The target is a nucleic acid-binding protein.

Target sequence: MVLIVADTSALVSLGTVAGTPPNPLDLLLDSHTAVVPEQVVDELTETASYDDASGEAAQAVLDRRSAFETRSTELDETFPLDDGENAAVTLANDIDAVQLLCDEFNRLALVHASLAETRLVTTPILLTALVRNDAISPDAADEFLAEMSDARSWSSNTYVERAQSTLRQQRDNEQPDPK

Starting binder: SVNFAGMSPDEREKAIQTMADEPELEELLRQYQVNYPKYLEYERQGSAMAAKTDAKMQEILKMMDPLLQRLL

Predicted starting complex, target first:
């Protein structure tokens, strides 16, 4: 299975739509070997202490803690990243993770540049990959993306818009003769 | 070192764009990394230069975004 590290931003995104399977969080945990820095678990735990939608999302991720590994990591002071981002990048580099899942859209270029061999993935991109692998339909992915976007306030987000365009192409390819 | 002969037209176009974008992305990162320790020091000093340096760094990030999206 593909080795993936996830940061707090991406896990909270997935937590907003984590309910009855199938959902993207459970599909990810079933198809990947997920590893999470202790810093991220601490951030999820603090987020879950708040009585709001983000707290509910963080709690949904923590309810699934048995499905991912937690590891200690040291921060790399040479990275121009916040502690959570730094911990996730440092862990991904240390264990040679195939992917890093991260939704820090304002800082993705810095995350990308700090990764040695690991491929950067966002949760919108993950949804397109789940459709490509026939794990969910394009319509289901559109619905998940819309719910995540509402919960995370992703208005005018060009990464989300690009994923929406990809999902439209994937739907058109499955039904090239619309009724 | 890139072999175009085995690629479809779409694959070839993406490969060319990625090659062109990667050096520019690396240069923008270098510019960001020059400014980042200056920003941290100005912020510690309470210097008015902290705000100017932050604005430069944010502009560099905005320039990096469209290049990054082509790679993702």
């Amino acid at each position: 299975m593909v080795l993936i590290v996830a940061d707090t931003s991406a896990l909270v995104s997935l937590g907003t739509v984590a309910g009855t399977p199938p959902n993207p969080l459970d599909l990810l945990l079933d198809s990947h070997t997920a590893v999470v820095p202790e810093q991220v678990v601490d951030e999820l735990t603090e987020t879950a202490s708040y009585d709001d939608a983000s707290g509910e999302a963080a709690q949904a991720v923590l309810d699934r803690r048995s499905a991912f590994e937690t590891r200690s990591t040291e921060l790399d002071e040479t990275f121009p990243l916040d502690d959570g981002e730094n911990a996730a990048v440092t862990l991904a580099n240390d264990i040679d993770a195939v992917q890093l899942l991260c939704d820090e859209f304002n800082r993705l270029a810095l995350v990308h540049a700090s990764l040695a061999e690991t491929r950067l993935v966002t949760t919108p991109i993950l949804l397109t990959a789940l459709v490509r692998n026939d794990a969910i339909s394009p319509d289901a992915a559109d619905e998940f993306l819309a719910e995540m976007s509402d919960a995370r306030s992703w208005s005018s987000n060009t990464y989300v818009e690009r994923a929406q365009s990809t999902l439209r192409q994937q739907r058109d390819n499955e039904q090239p003769d619309p009724k | 070192s890139v072999n175009f002969a085995g690629m479809s037209p779409d694959e070839r176009e993406k490969a060319i764009q990625t090659m062109a974008d990667e050096p520019e992305l690396e240069e923008l990162l270098r510019q960001y990394q020059v400014n980042y320790p200056k920003y941290l020091e100005y912020e510690r000093q309470g210097s008015a230069m902290a705000a100017k340096t932050d604005a430069k760094m944010q502009e560099i990030l905005k320039m990096m975004d469209p290049l990054l999206q082509r790679l993702l």

All structures and binding outcomes described here were computed, and none was measured.

The first variant combined Asp65→Val and Gln69→Asn in the binder's second helix, and its predicted affinity was lower than that of the starting design. Asp65 had hydrogen-bonded to the target's Tyr159 and Gln69 to the target's Thr158, and both had rested against the Tyr159 side chain. Valine cannot make a side-chain hydrogen bond, and asparagine has a shorter reach than glutamine, so either could have weakened this polar patch. The variant could not be placed reliably on the target, and the starting design remained the baseline.

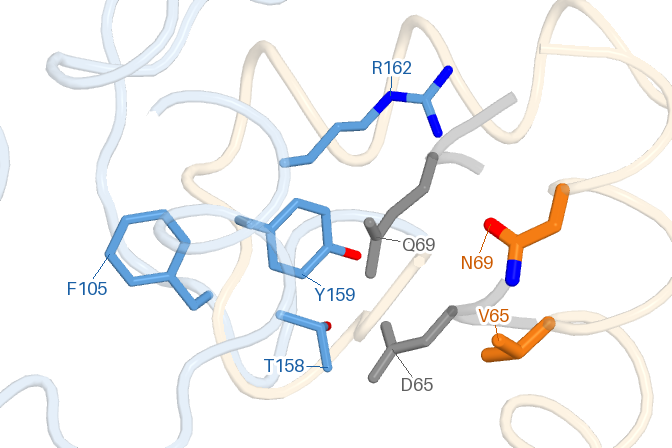
Asp65→Val and Gln69→Asn laid onto the earlier design's pose, with old side chains in gray, new ones in orange and the target's Phe105, Thr158, Tyr159 and Arg162 in blue. Here and below, any dashes link polar atoms that lie close in one sampled model; the text follows the consensus of the predictions, so the two can differ.

Leu29→Thr, in the first helix, gave a predicted gain. Leucine had leaned on the target's Ala113, whereas threonine sat against the target's His112 and hydrogen-bonded to it. The binder also settled differently: its Tyr32 moved from the target's Pro80 to Ala113, and its Gln33 and Tyr36 found hydrogen bonds to the target backbone at Ala113 and Thr78, respectively. The hydrogen bonds from binder residues 65 and 69 were lost. A small hydroxyl-bearing side chain suits a histidine neighbor, though the benefit may have come from the whole rearrangement. This variant became the baseline.

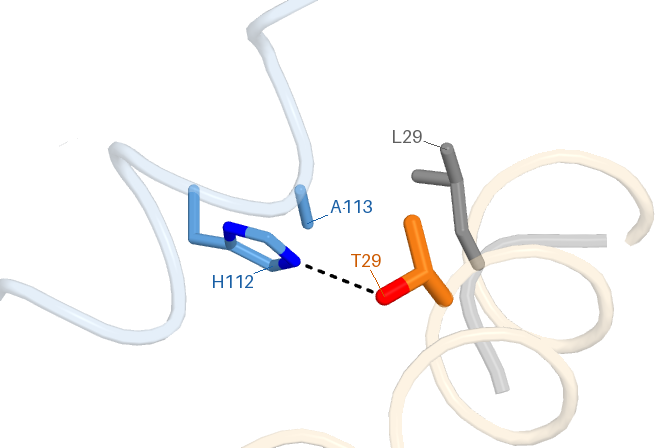
Leu29→Thr near the target's His112 and Ala113, with the old binder laid onto the new pose.

Met64→Arg, in the second helix, was predicted to destabilize the complex severely. The methionine had lain against Ala109 and His112 on a target helix, and with arginine no dependable binding arrangement emerged. Both side chains are long and flexible, but arginine ends in a charged group that is costly to shield from water, which probably made it a poor match for this patch. Met64 was kept.

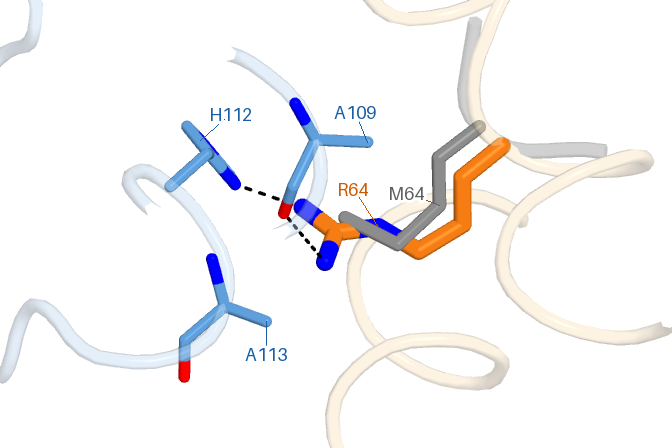
Met64→Arg beside the target's Ala109, His112 and Ala113.

Ile60→Leu, also in the second helix, was favored by the calculation. Neither residue made consistent contact with the target, but the binder's position changed, and its Met64 exchanged contact with the target's His112 for Ala113. The contacts do not explain the gain. Leucine generally suits a helix better than the β-branched isoleucine, so an effect on the binder's own structure is one possibility. The substitution joined Thr29 in the baseline.

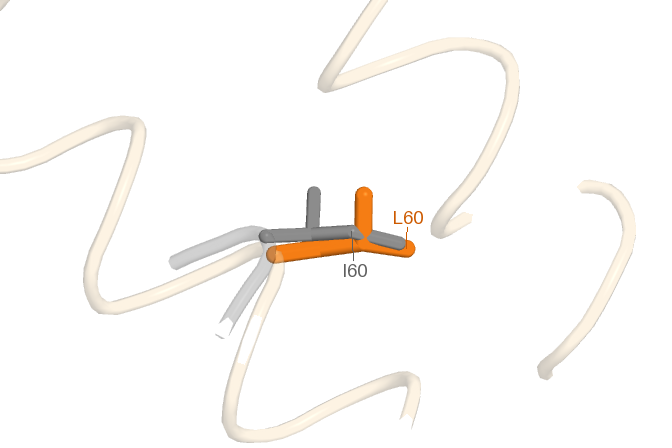
Ile60→Leu, with no target residue close enough to be drawn.

Leu72→Gln, at the binder's C-terminus, brought a large predicted loss. The leucine had nestled among the target's Leu108, Leu120 and Tyr159, while its backbone hydrogen-bonded to the target's Thr122. Glutamine kept Tyr159 and touched the target's Ile125, but gave up both leucines and the hydrogen bond. As the binder moved, its Tyr36 also lost a hydrogen bond to the target's Thr78. A polar amide was presumably a poor replacement in such a hydrophobic cluster, and the baseline retained Leu72.

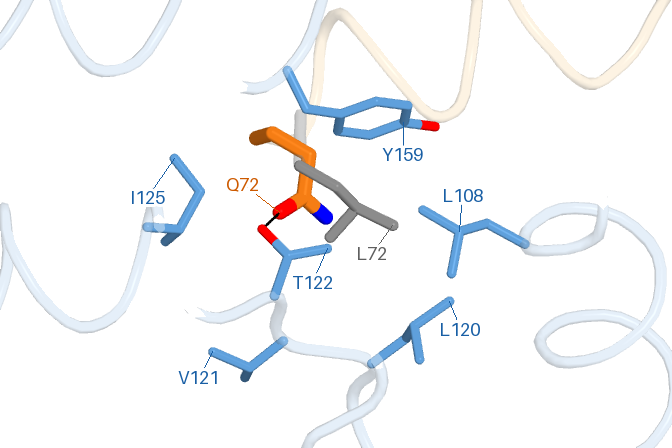
Leu72→Gln among the target's Leu108, Leu120, Val121, Thr122, Ile125 and Tyr159.

With Glu13→Tyr in the first helix, predicted affinity was much lower. The glutamate had no regular partner on the target, and the variant yielded no trustworthy complex, so the contacts offer no explanation. A bulky ring might have crowded the nearby target surface or disturbed the binder's own fold, but that is conjecture. The substitution was dropped.

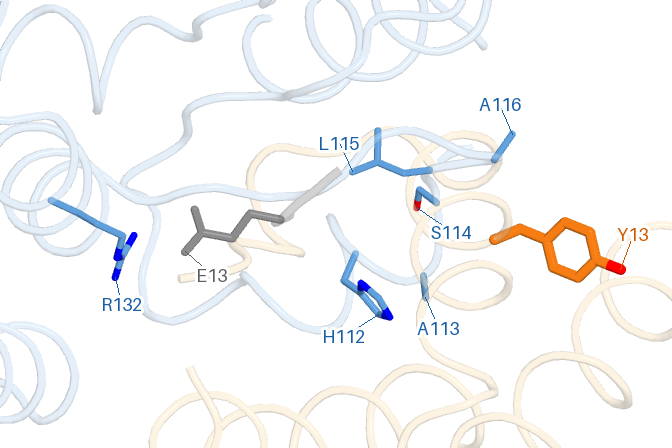
Glu13→Tyr laid onto the earlier design's pose, with the target's residues His112 through Ala116 and Arg132.

Gln17→Glu, one turn along that helix, left predicted binding essentially unchanged. The glutamine had touched the target's Arg119 and hydrogen-bonded to it. Glutamate might have been expected to form a salt bridge there, yet the binder repositioned and the new side chain held no lasting contact. The original interaction thus appeared to contribute little, and the baseline kept Gln17.

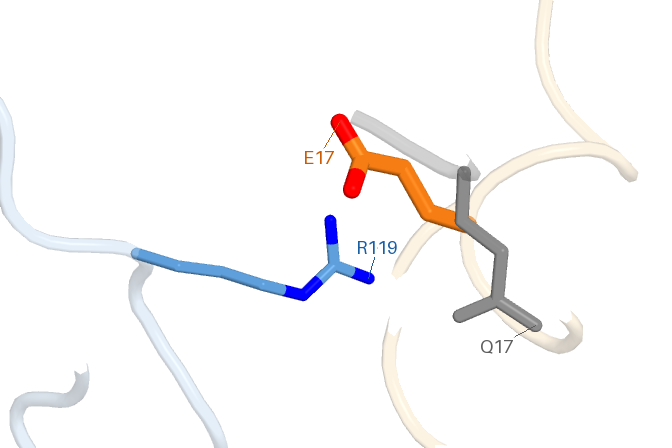
Gln17→Glu with the target's Arg119.

The calculation strongly disfavored Leu68→Arg in the second helix. Leu68, a turn beyond Met64, had covered the same target residues, Ala109 and His112, and arginine again left the binder without a well-defined placement. The likely reason was similar too: a long, charged side chain had replaced a nonpolar one fitted closely against the target helix. Leucine stayed.

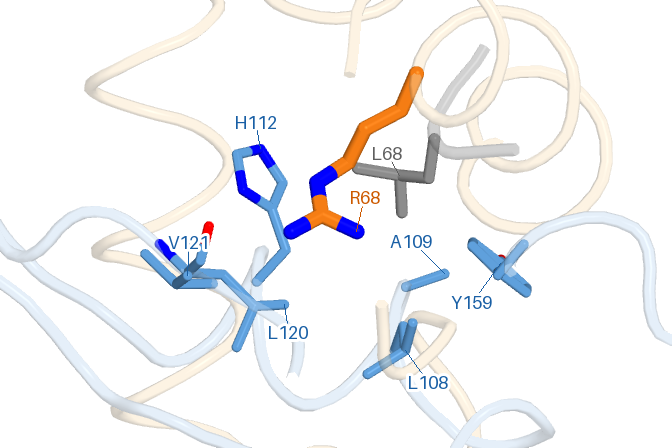
Leu68→Arg laid onto the earlier design's pose, near the target's Leu108, Ala109, His112, Leu120, Val121 and Tyr159.

Gln33→Met, in the first helix, was predicted to impair binding. Glutamine had hydrogen-bonded to the backbone of the target's Ala113, a bond methionine could not reproduce, and the new side chain lay against the target's Pro80 instead. The binder's Leu25 and Thr29 both left the target's His112, while Thr29 picked up Ala113 and the binder's Tyr32 returned to Pro80 and Leu110 on the target. This partly resembled the starting arrangement, suggesting that the glutamine helped hold the helix in its newer position. The baseline did not change.

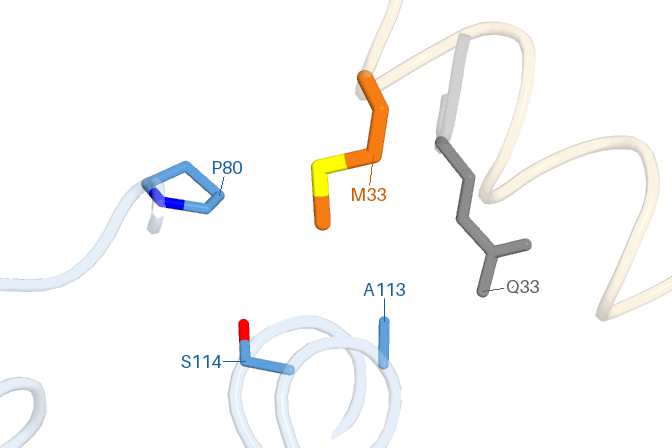
Gln33→Met near the target's Pro80, Ala113 and Ser114, with the old binder laid onto the new pose.

Pairing Ser8→Thr in the N-terminal loop with Leu71→Ala in the second helix made no appreciable difference to predicted affinity. Position 8 did not engage the target with either residue, and Leu71 had only grazed the target's Ile125, a touch that alanine lost. The binder's Met64 also lost the target's Ala113, and its Leu72 lost the target's Leu108 and the backbone hydrogen bond to Thr122. Those particular contacts seemed dispensable, but neither substitution was carried forward.

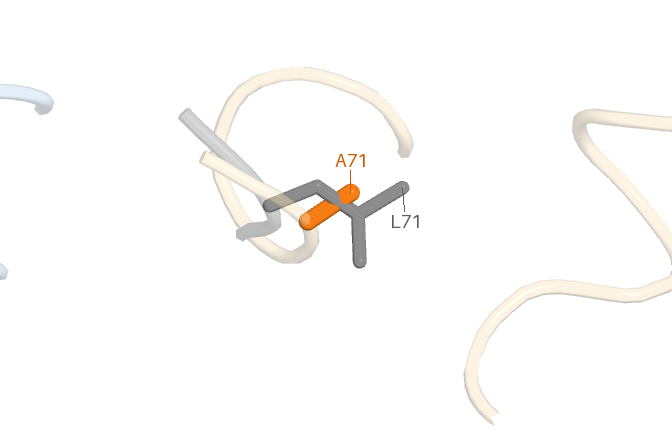
Leu71→Ala, with no target residue near enough to be shown.

Leu40→Phe in the first helix, together with Leu68→Ala in the second, produced a steep predicted loss. Leu40 had rested on the target's Thr78 and Leu68 on the target's Ala109 and His112, and no convincing complex was obtained for the variant. Phenylalanine may have been too bulky, or alanine too small to cover the surface leucine had occupied. Because the two were changed together, the loss could not be assigned to either. Both leucines remained.

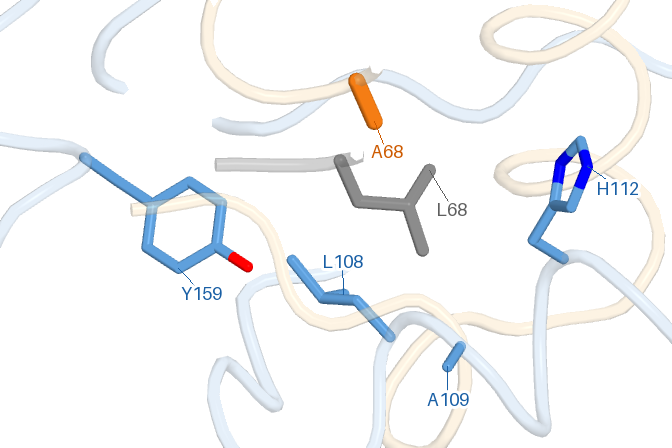
Leu68→Ala laid onto the earlier design's pose, with the target's Leu108, Ala109, His112 and Tyr159.

Leu25→Glu in the first helix and Leu72→Glu at the C-terminus were together predicted to impair binding greatly. Leu25 had contacted the target's His112, and Leu72 had occupied the cluster formed by the target's Leu108, Leu120 and Tyr159. With carboxylates at both sites, the binder's location became uncertain. The result agreed with the earlier glutamine variant in suggesting that position 72 needed a nonpolar side chain, although the share of Glu25 was unknown. The baseline stood.

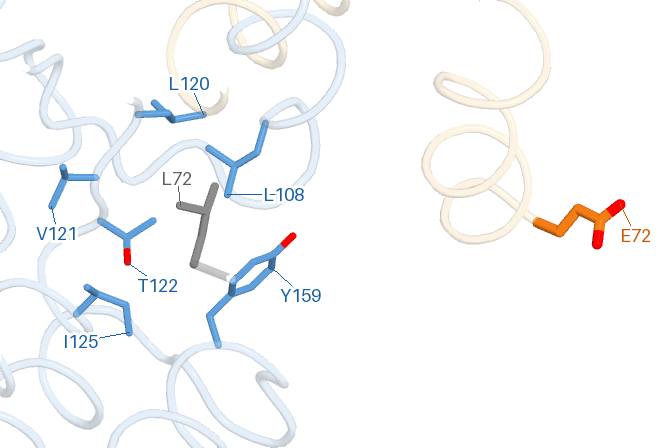
Leu72→Glu laid onto the earlier design's pose, among the target's Leu108, Leu120, Val121, Thr122, Ile125 and Tyr159.

Glu27→Arg and Tyr36→His, both in the first helix, were predicted to stabilize the complex. Position 27 had no persistent target contact before or after. Histidine preserved the tyrosine's contacts with the target's Thr78 and Phe79 and its hydrogen bond to the Thr78 backbone, while losing the bond to that residue's side chain. In the adjusted complex, the binder's Met64 returned from the target's Ala113 to His112, and its Leu72 lost the target's Leu108 and the bond to Thr122. The binder's Lys14 also approached the target's Arg162, a potentially repulsive pairing.

These contacts do not readily account for the gain. The smaller ring may have fitted the target loop better, or the charge reversal may have acted indirectly. Both substitutions entered the baseline.

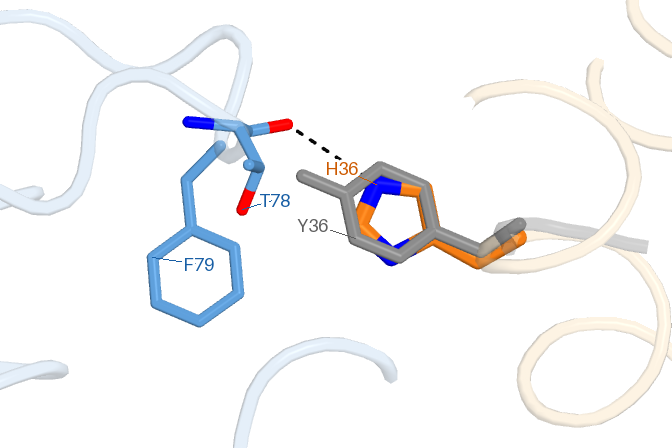
Tyr36→His beside the target's Thr78 and Phe79.

For Leu40→Val with Asp65→Thr, predicted affinity was far lower. Leu40 had been in contact with the target's Thr78, while Asp65 by now only brushed the target's Ala109 and Tyr159. The calculation could not settle on a credible complex. Valine has less reach than leucine, and both new residues are β-branched and less suited to helices, so lost contact and weakened helices were each plausible. The pair was not adopted.

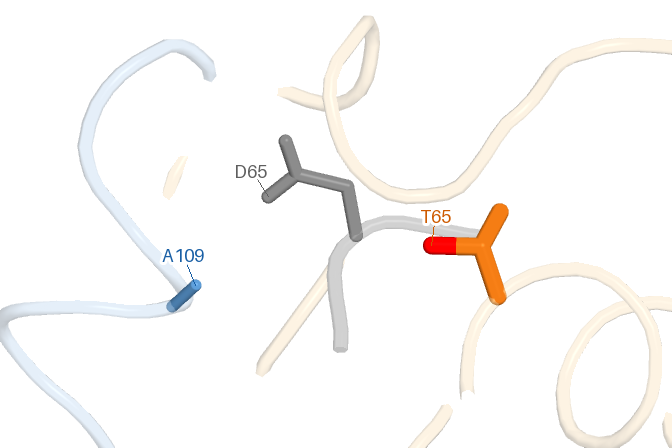
Asp65→Thr laid onto the earlier design's pose, near the target's Ala109.

Ala5→Glu in the N-terminal loop, combined with Asp65→Thr, came out about level with the baseline in predicted binding. Position 5 stayed clear of the target, and threonine skimmed the target's Ala109 and Tyr159 much as aspartate had. The binder's Met64 lost contact with the target's Ala109, and its Leu68 with the target's Leu108. Since Thr65 was tolerated here, Val40 was the likelier cause of the preceding loss, though it was never tried alone. The baseline was retained.

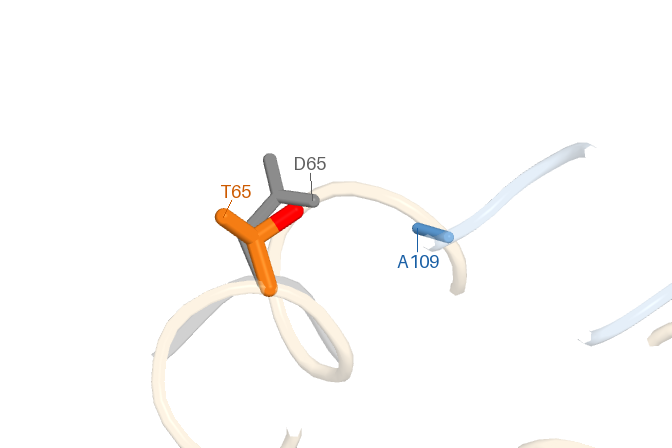
Asp65→Thr with the target's Ala109.

The best design overall carried Glu27→Arg, Leu29→Thr, Tyr36→His and Ile60→Leu. It showed a large predicted gain over the start, and its interface was modelled with confidence.

Final binder: SVNFAGMSPDEREKAIQTMADEPELERLTRQYQVNHPKYLEYERQGSAMAAKTDAKMQELLKMMDPLLQRLL

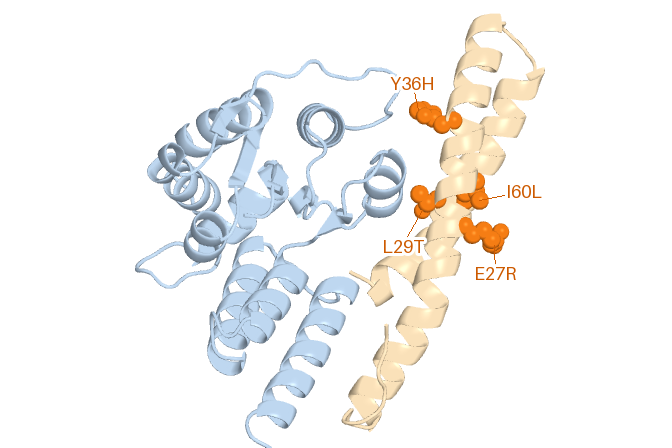
The whole final complex, with the target in pale blue, the binder in pale orange and the side chains that differ from the start as orange spheres.

For this target, the predictions favored a binder that covered the target helix from Leu108 to Ala113 with nonpolar side chains, here Leu25, Leu61, Met64, Leu68 and the ring of Tyr32, and placed Leu72 against the target's Leu120 and Tyr159. Alongside these, they favored a small hydrogen-bonding residue at binder position 29 for the target's His112, and an amide at 33 for the target backbone at Ala113 and Leu115. The target's Thr78–Phe79 loop was served by a hydrogen-bonding ring at binder position 36, with leucine at 40 probably worth preserving. Leucine at 60 was favored without directly engaging the target.

The calculations argued against arginine at binder positions 64 and 68, polar or charged residues at 72, methionine at 33 and tyrosine at 13. Changing 65 and 69 together was also disfavored in the starting design, although 65 later tolerated threonine.